Q: What is the target, and where does the binder sit?

A: It is an ATP-binding protein from Kineosporia, possibly a single domain of it. The site is an exposed strand edge, flanked by helices, loops and the N-terminal tail. All structures and binding outcomes here are inferred by computation, not observed in experiments.

Q: The target sequence is: MKDIPSRIPRHPHGLWTLADLAELAPVREQLGGLCRREPPVVLPPDSPVMAEPRRRVELVCTELVGNALRHGRPPVRVELASTATHWLITVQDAAPQEHPVLGSPVAEQIGGRGLAIVLALSSQAGWYVEGPSKTVWAEIPDLPPEELLRRLKLSSA

The starting minibinder, 65 residues long, is: MKSRYRLDFLIKPKPSEDGSTVYEVIAIRENLDTGEWEEKRFTVDEENLNKEVEKIFKEFRKEIR

Computed backbone of the complex, before any changes:
């Protein structure tokens, strides 16, 4: 059980520290720009834009970092890393006593839908608490599962 | 002296037969000094996800303090 995604070896790509929401957009742009593969990921023809791993990573980044800045405690640290088939986003804050609010209809209006979106775009997600910090993470596959691709095509129509 | 603990929560969305999403949850409390750990594993629907996660989170934290 110690081989969970938050503990496996991964290739680091970037690390950012944020203090407020104004810094989110530039960080997201930099993080998205690092979501490249050699060779590039090939998606099925006519795949919607949100099927692109970069776009899914950017949206997940927005939701996780936004939650940390609104509901966590600074400093907020974001890391982008990868395995051969997945991107990993980790977001750490100094609120170990709080767990993330996961999706619900009521929480949607207060911002909780953001983590439901994270789970919908990820193969899995989670968090851990150690010492003075909480780290929330999401594992995003290069290739969207068929179910996700189907849902994305319906949303774009 | 209290042991050092790490709490991990893993959530894996899974489709159900009616097209709704259910979640497989794995919660782990590891004593970092001894390597001993406790695991709880269950499946829950979206409506109950926050409640069940919060329940286990509080349970694991209470035994640490």
């Amino acid at each position: 059980m110690k081989d969970i995604p938050s503990r496996i070896p991964r290739h680091p790509h970037g690390l950012w520290t944020l203090a407020d929401l104004a810094e989110l957009a530039p960080v997201r742009e930099q993080l998205g720009g690092l979501c490249r593969r050699e060779p590039p990921v090939v998606l099925p023809p006519d795949s919607p834009v949100m099927a692109e791993p970069r776009r899914r990573v950017e949206l997940v980044c927005t939701e996780l970092v936004g939650n940390a800045l609104r509901h966590g405690r600074p400093p907020v640290r974001v890391e982008l890393a990868s395995t051969a088939t997945h991107w990993l986003i980790t977001v750490q804050d100094a609120a170990p006593q709080e767990h993330p609010v996961l999706g619900s209809p009521v929480a949607e209006q207060i911002g909780g839908r953001g983590l439901a979106i994270v789970l919908a775009l990820s193969s899995q997600a989670g968090w851990y608490v150690e010492g003075p910090s909480k780290t929330v993470w999401a594992e995003i596959p290069d290739l969207p599962p068929e179910e996700l691709l189907r849902r994305l095509k319906l949303s774009s129509a | 002296m209290k042991s050092r603990y790490r709490l991990d929560f893993l959530i894996k969305p899974k489709p159900s037969e009616d097209g709704s999403t259910v979640y497989e949850v794995i919660a782990i409390r590891e004593n970092l000094d001894t390597g001993e750990w406790e695991e709880k594993r269950f499946t829950v629907d979206e409506e109950n996800l926050n409640k069940e996660v919060e329940k286990i989170f509080k349970e694991f934290r209470k035994e640490i303090r």

How do they meet?

A: The binder's first strand extends the target's sheet, with L7, F9 and I11 making backbone hydrogen bonds to target V129, W127 and A125. Binder R6, D8 and E30 form salt bridges around the target's tail and E130, while the binder's helix lies along the target loop from P96 to L102. Each round mutates the current lead, initially this design, and is compared with it.

Q: What does N50S do in the binder's helix?

A: It is predicted to be neutral, so the lead stays. N50 hydrogen-bonds to the backbone of target L102. The shorter serine still touches L102 but loses that bond, which suggests the bond contributes little.

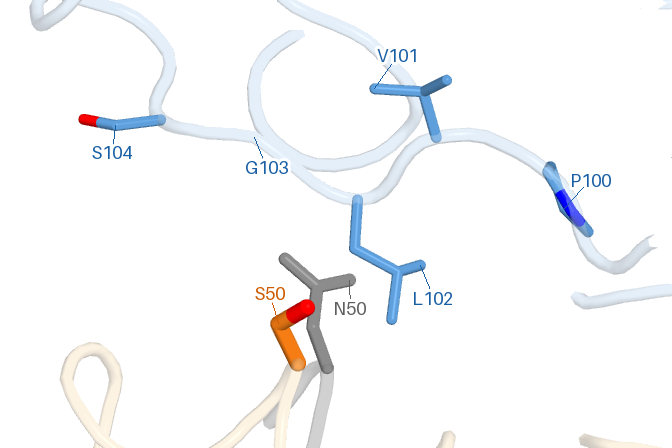
N50S near target V101 and L102, with the old side chain gray, the new one orange and target residues blue. Throughout, dashed lines are the polar contacts of just the one model drawn; the text counts only contacts that most of the models share.

Q: What about R6Y/F9W/L32I?

A: This variant scores far below the current lead. In the first strand, Y6 still touches target Y128 but gives up arginine's salt bridge to target E130 and hydrogen bond to target S6. W9 preserves the contacts with target W127, while loop residue I32 no longer reaches E130. Lost charge pairing is a plausible cause, though the mutations cannot be separated here.

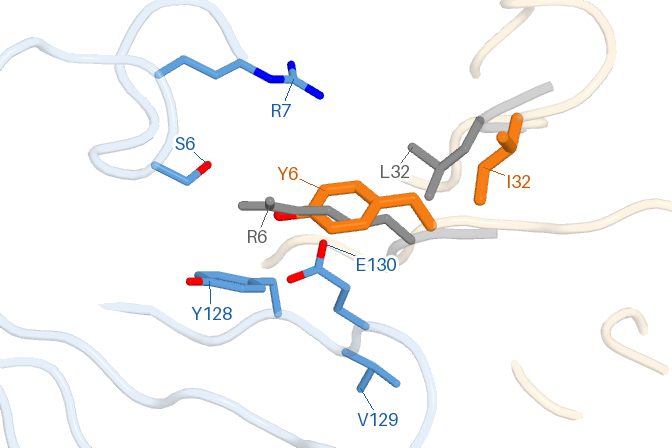
R6Y and L32I beside target S6, R7, Y128 and E130.

Q: And F57V, in the helix?

A: It ranks better and becomes the current lead. F57 spreads across target Q97, E98, H99 and V129, whereas valine touches only H99. Meanwhile binder R61 gains a hydrogen bond to target Q97, and binder N50 reaches target V101. The smaller side chain may let the helix settle more comfortably against the loop.

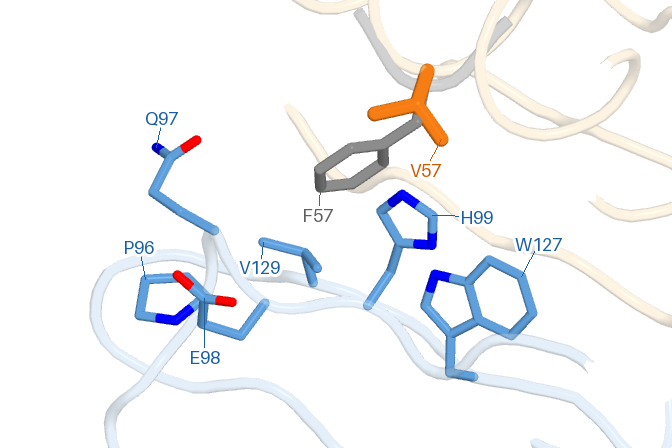
F57V with target Q97, E98, H99 and V129.

Q: How does L7M/E39S/E54L fare?

A: The combination is predicted to be deleterious and is dropped. M7 keeps the backbone bond to target V129, and S39, in the third strand, loses only a glancing contact with target M1. In the helix, L54 trades a hydrogen bond to target H99 for contact with target L102, while binder L49 loses its own L102 contact. No single mutation can be blamed.

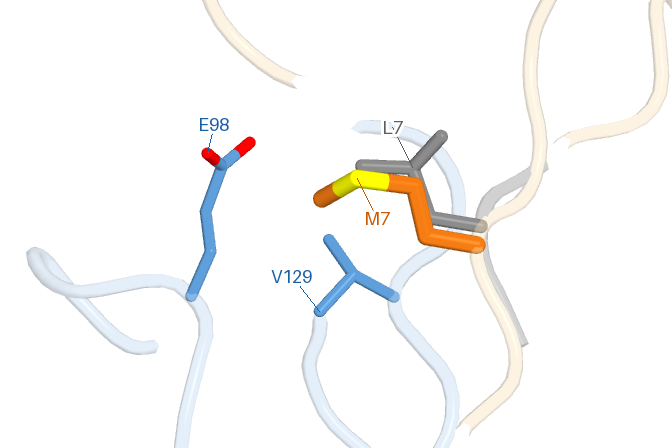
L7M near target E98 and V129.

Q: What happens with P13Q, in the first strand?

A: It ranks about level, leaving the lead unchanged. Proline rests against target L119, while glutamine only grazes L119 and A120. That small hydrophobic contact appears dispensable.

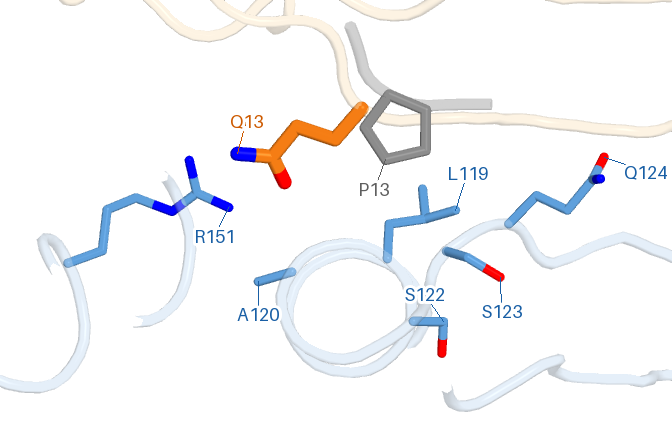
P13Q near target L119 and A120.

Q: What about K12R/Y23D/E39Y?

A: It ranks far worse, and the binder cannot be placed reliably, so its new contacts are unknown. In the lead, K12 lies against target Q124, E39 brushes target M1, and second-strand Y23 covers target L102 and L119. Putting a charged aspartate by those leucines could be costly, but Y23D is not tested alone.

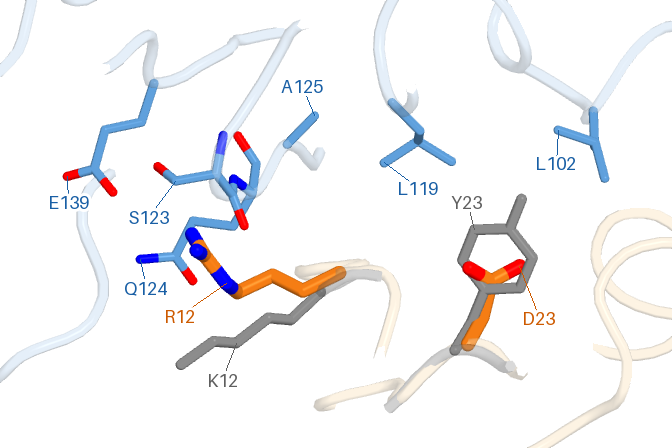
K12R and Y23D laid onto the earlier design's pose, near target L102, L119 and Q124.

Q: And D8S/I11R/R41Q?

A: This scores far below the lead, with no dependable binding pose. Binder D8 normally forms a salt bridge with target R7 and a hydrogen bond with target S6, and binder I11 nestles against target L119 and W127. R41, in the third strand, has no lasting contact. Removing a charge pair and pushing arginine into a hydrophobic patch are both possible explanations.

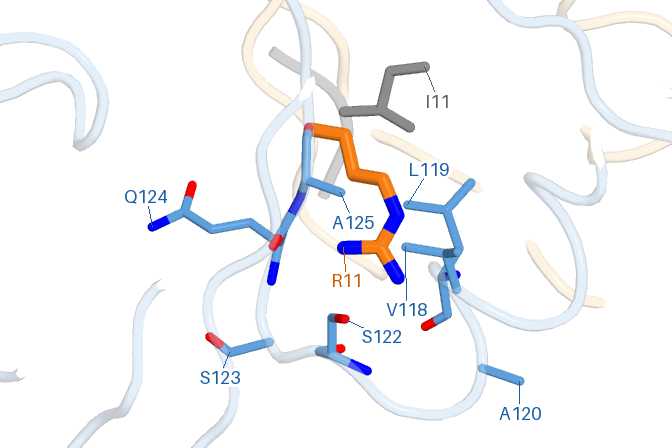
I11R laid onto the earlier design's pose, near target L119 and A125.

Q: What comes of L7A/F9L/V57P?

A: It is predicted to be strongly deleterious. A7 and L9 maintain the strand pairing, but P57 loses contact with target H99, and binder R61 loses its hydrogen bonds to target P96 and Q97. Proline lacks the backbone NH a helix relies on, so it may distort this one. The smaller strand residues could also contribute.

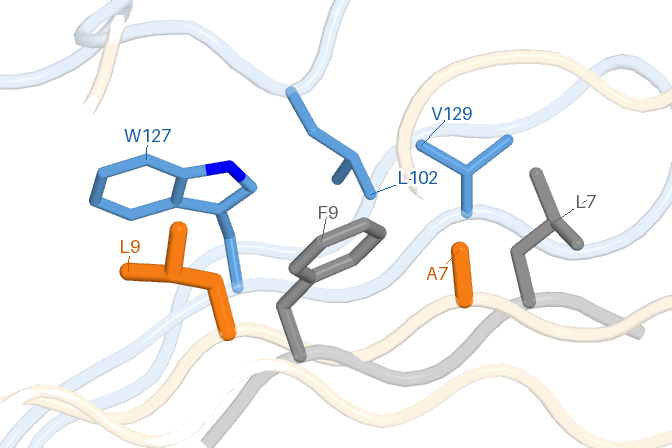
F9L and L7A beside target W127 and V129.

Q: How about E30L/E54I/R61K?

A: The variant ranks far worse. L30, in the second strand, touches target M1 but cannot form the salt bridge to target R7, and binder D8 loses its bridge to R7 too. I54 contacts target H99 without hydrogen bonding. K61 lies against target E98, giving up arginine's bonds to target P96 and Q97. Polar anchors disappear at both ends of the interface, and either loss may matter.

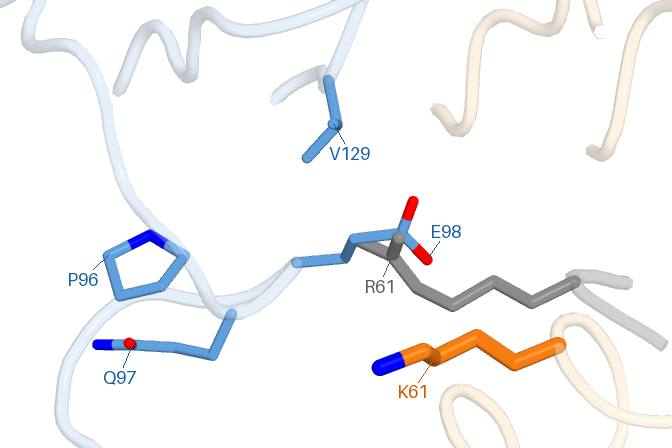
R61K with target P96, Q97 and E98.

Q: What does P15Y/E39K/L49F do?

A: It scores above the current lead and replaces it, carrying F57V along. P15, in the first strand, makes no steady contact, but tyrosine reaches E147 and R151 on a target helix. F49, in the binder's helix, keeps leucine's contact with target L102 and adds L115. K39 no longer brushes target M1. The aromatic rings plausibly help by covering more surface, though no mutation earns the credit individually.

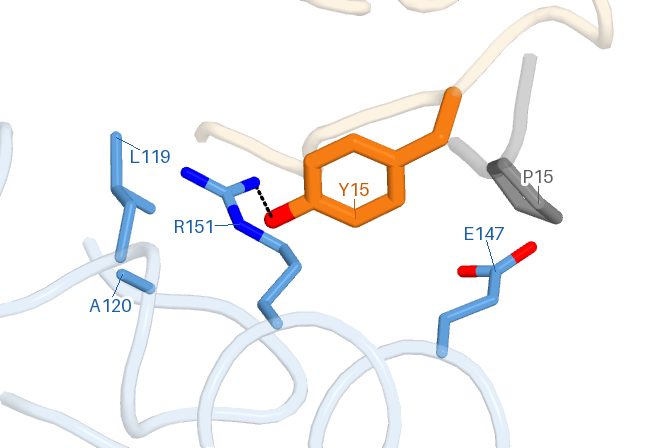
P15Y near target E147 and R151.

Q: What about R6L alone?

A: It is predicted to be highly deleterious. Leucine touches target E130 but cannot pair with its charge, and the contacts with target S6, R7 and Y128 vanish. Arginine seems to suit this spot despite the nearby positive charge of target R7.

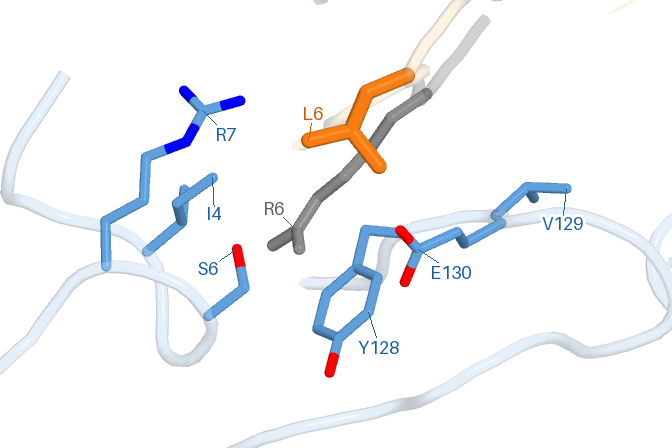
R6L among target S6, R7, Y128 and E130.

Q: And E54D, in the helix?

A: The prediction is neutral, and E54 stays. In this lead the glutamate only skims target H99, while aspartate hydrogen-bonds to it. That bond brings no evident gain, perhaps because water competes for it.

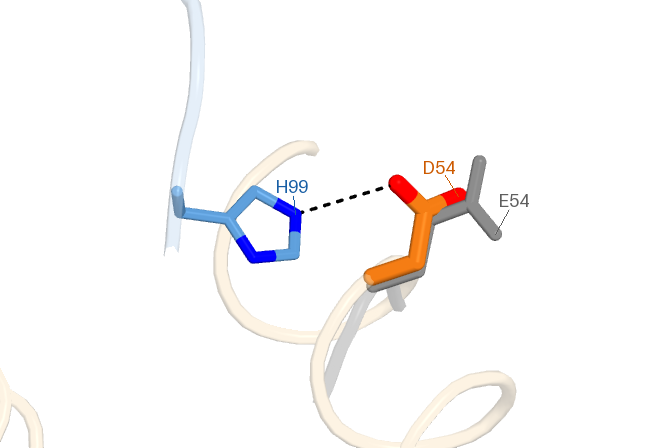
E54D beside target H99.

Q: How does F9Y compare?

A: It scores on a par with the lead and is not adopted. Tyrosine keeps phenylalanine's backbone bond and contact with target W127. Binder E54 and R61 pick up hydrogen bonds to the target loop without changing the ranking. There appears to be room for the hydroxyl, but no benefit from it.

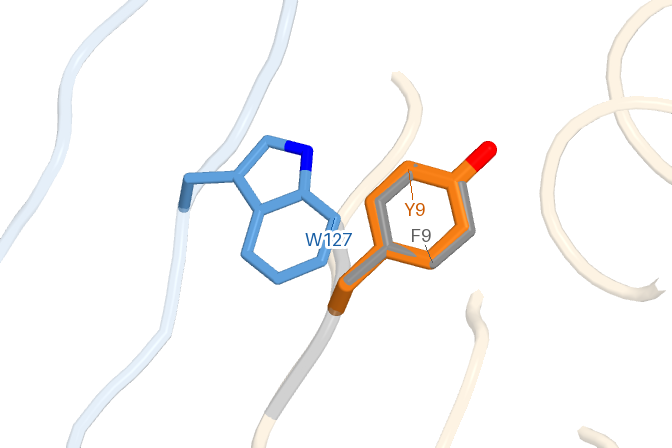
F9Y beside target W127.

Q: What does R6Y do by itself?

A: It ranks far worse. Tyrosine touches target I4, R7, Y128 and E130 and even retains the hydrogen bond to target S6. However, the salt bridge to E130 is gone, as is the one between binder D8 and target R7. Together with R6L, this suggests that position 6 needs its positive charge, and that surface contact cannot substitute.

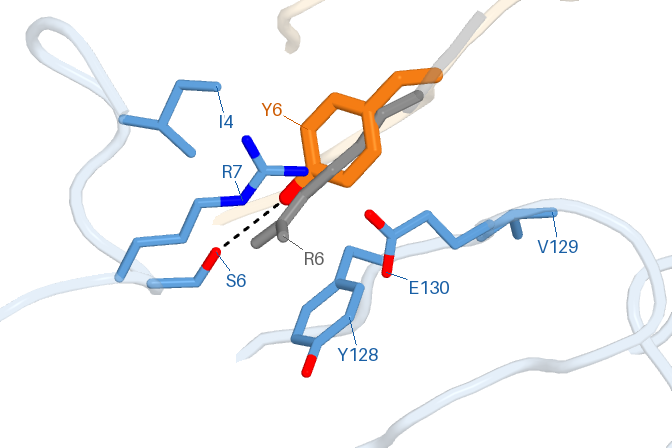
R6Y among target I4, S6, R7, Y128 and E130.

Q: And V53W, in the helix?

A: This mutation scores well below the lead, by a large margin. Valine sits against target W127. Tryptophan keeps that contact, adds target H99 and hydrogen-bonds to the backbone of target P100, but binder I11 loses W127 and binder N50 loses target V101. The bulky ring may wedge its neighbours away from the target.

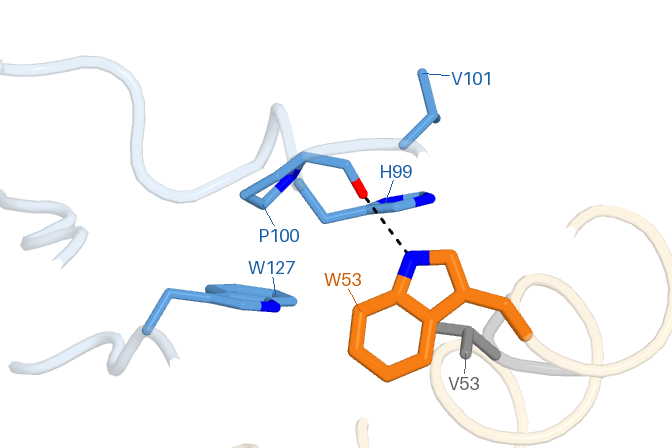
V53W with target H99, P100, V101 and W127.

Q: What happens with L7Y?

A: It is predicted to be deleterious. Both residues make the same backbone bond to target V129, and the only loss is some contact between binder R61 and target Q97. The contacts do not really explain this result.

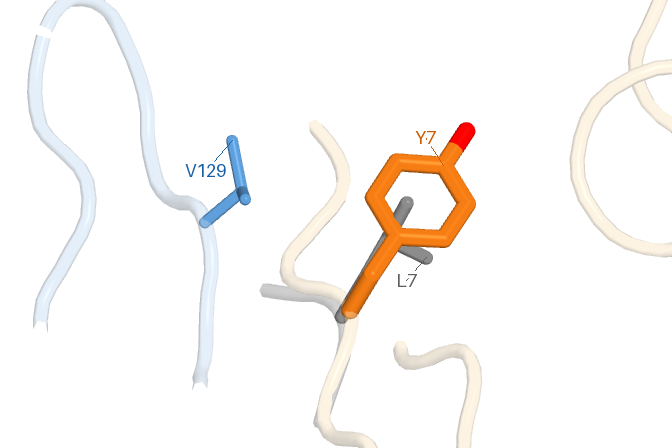
L7Y beside target V129.

Q: What about E30L/E46R/E54F?

A: It ranks worse than the lead. L30 touches target I4 instead of M1, and both E30's and binder D8's salt bridges to target R7 are lost, as in the earlier round containing E30L. Loop position 46 merely grazes target L102 before and after, as position 54 does target H99. That makes E30L the likeliest cause, though it is never isolated.

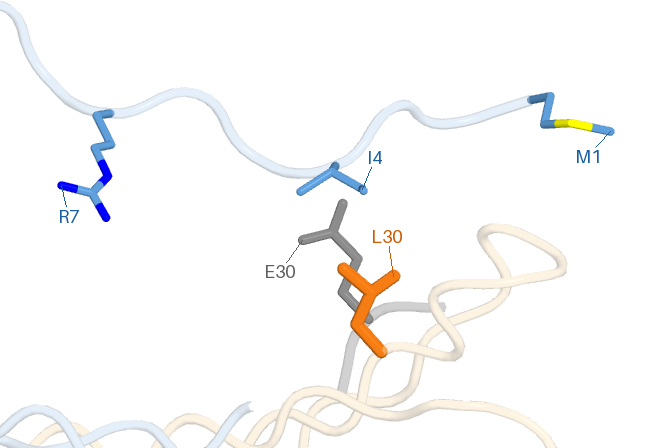
E30L near target M1, I4 and R7.

Q: Which design is best overall?

A: The one carrying P15Y/E39K/L49F/F57V. It ranks far better than the start, and its modelled interface is confident.

Its sequence is: MKSRYRLDFLIKPKYSEDGSTVYEVIAIRENLDTGEWEKKRFTVDEENFNKEVEKIVKEFRKEIR

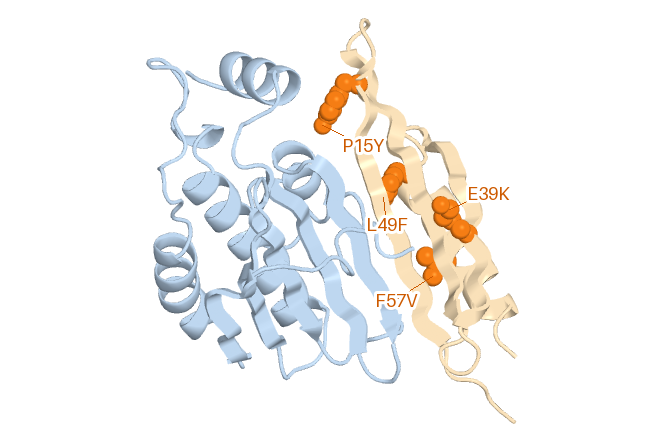
The whole final complex, with the target pale blue, the binder pale orange and side chains that differ from the start as orange spheres.

Q: So what does this target want from a binder?

A: The predictions favor a strand paired with target A125, W127 and V129, with leucine at binder position 7, phenylalanine or tyrosine at 9 and hydrophobic I11. They favor a charged cluster beside it: binder R6 facing target E130, and binder D8 and E30 facing target R7. The evidence is firmest for R6, since the acids change only alongside other mutations.

On the helix, they favor compact valines at 53 and 57, and probably R61 for hydrogen bonding to the target loop. Aromatics at binder 15, 23 and 49 suit the surface formed by target L102, L115, L119, E147 and R151, although their individual contributions are unresolved. Binder positions 13, 50 and 54 tolerate the polar replacements tried singly.

The predictions argue against uncharged residues at binder position 6, tyrosine at 7 and bulky rings at 53 or 57. Less certainly, they argue against proline in the helix and charges at 11 or 23. Extra contacts alone do not ensure better predicted binding, and each side chain needs a size and charge that fit its surroundings.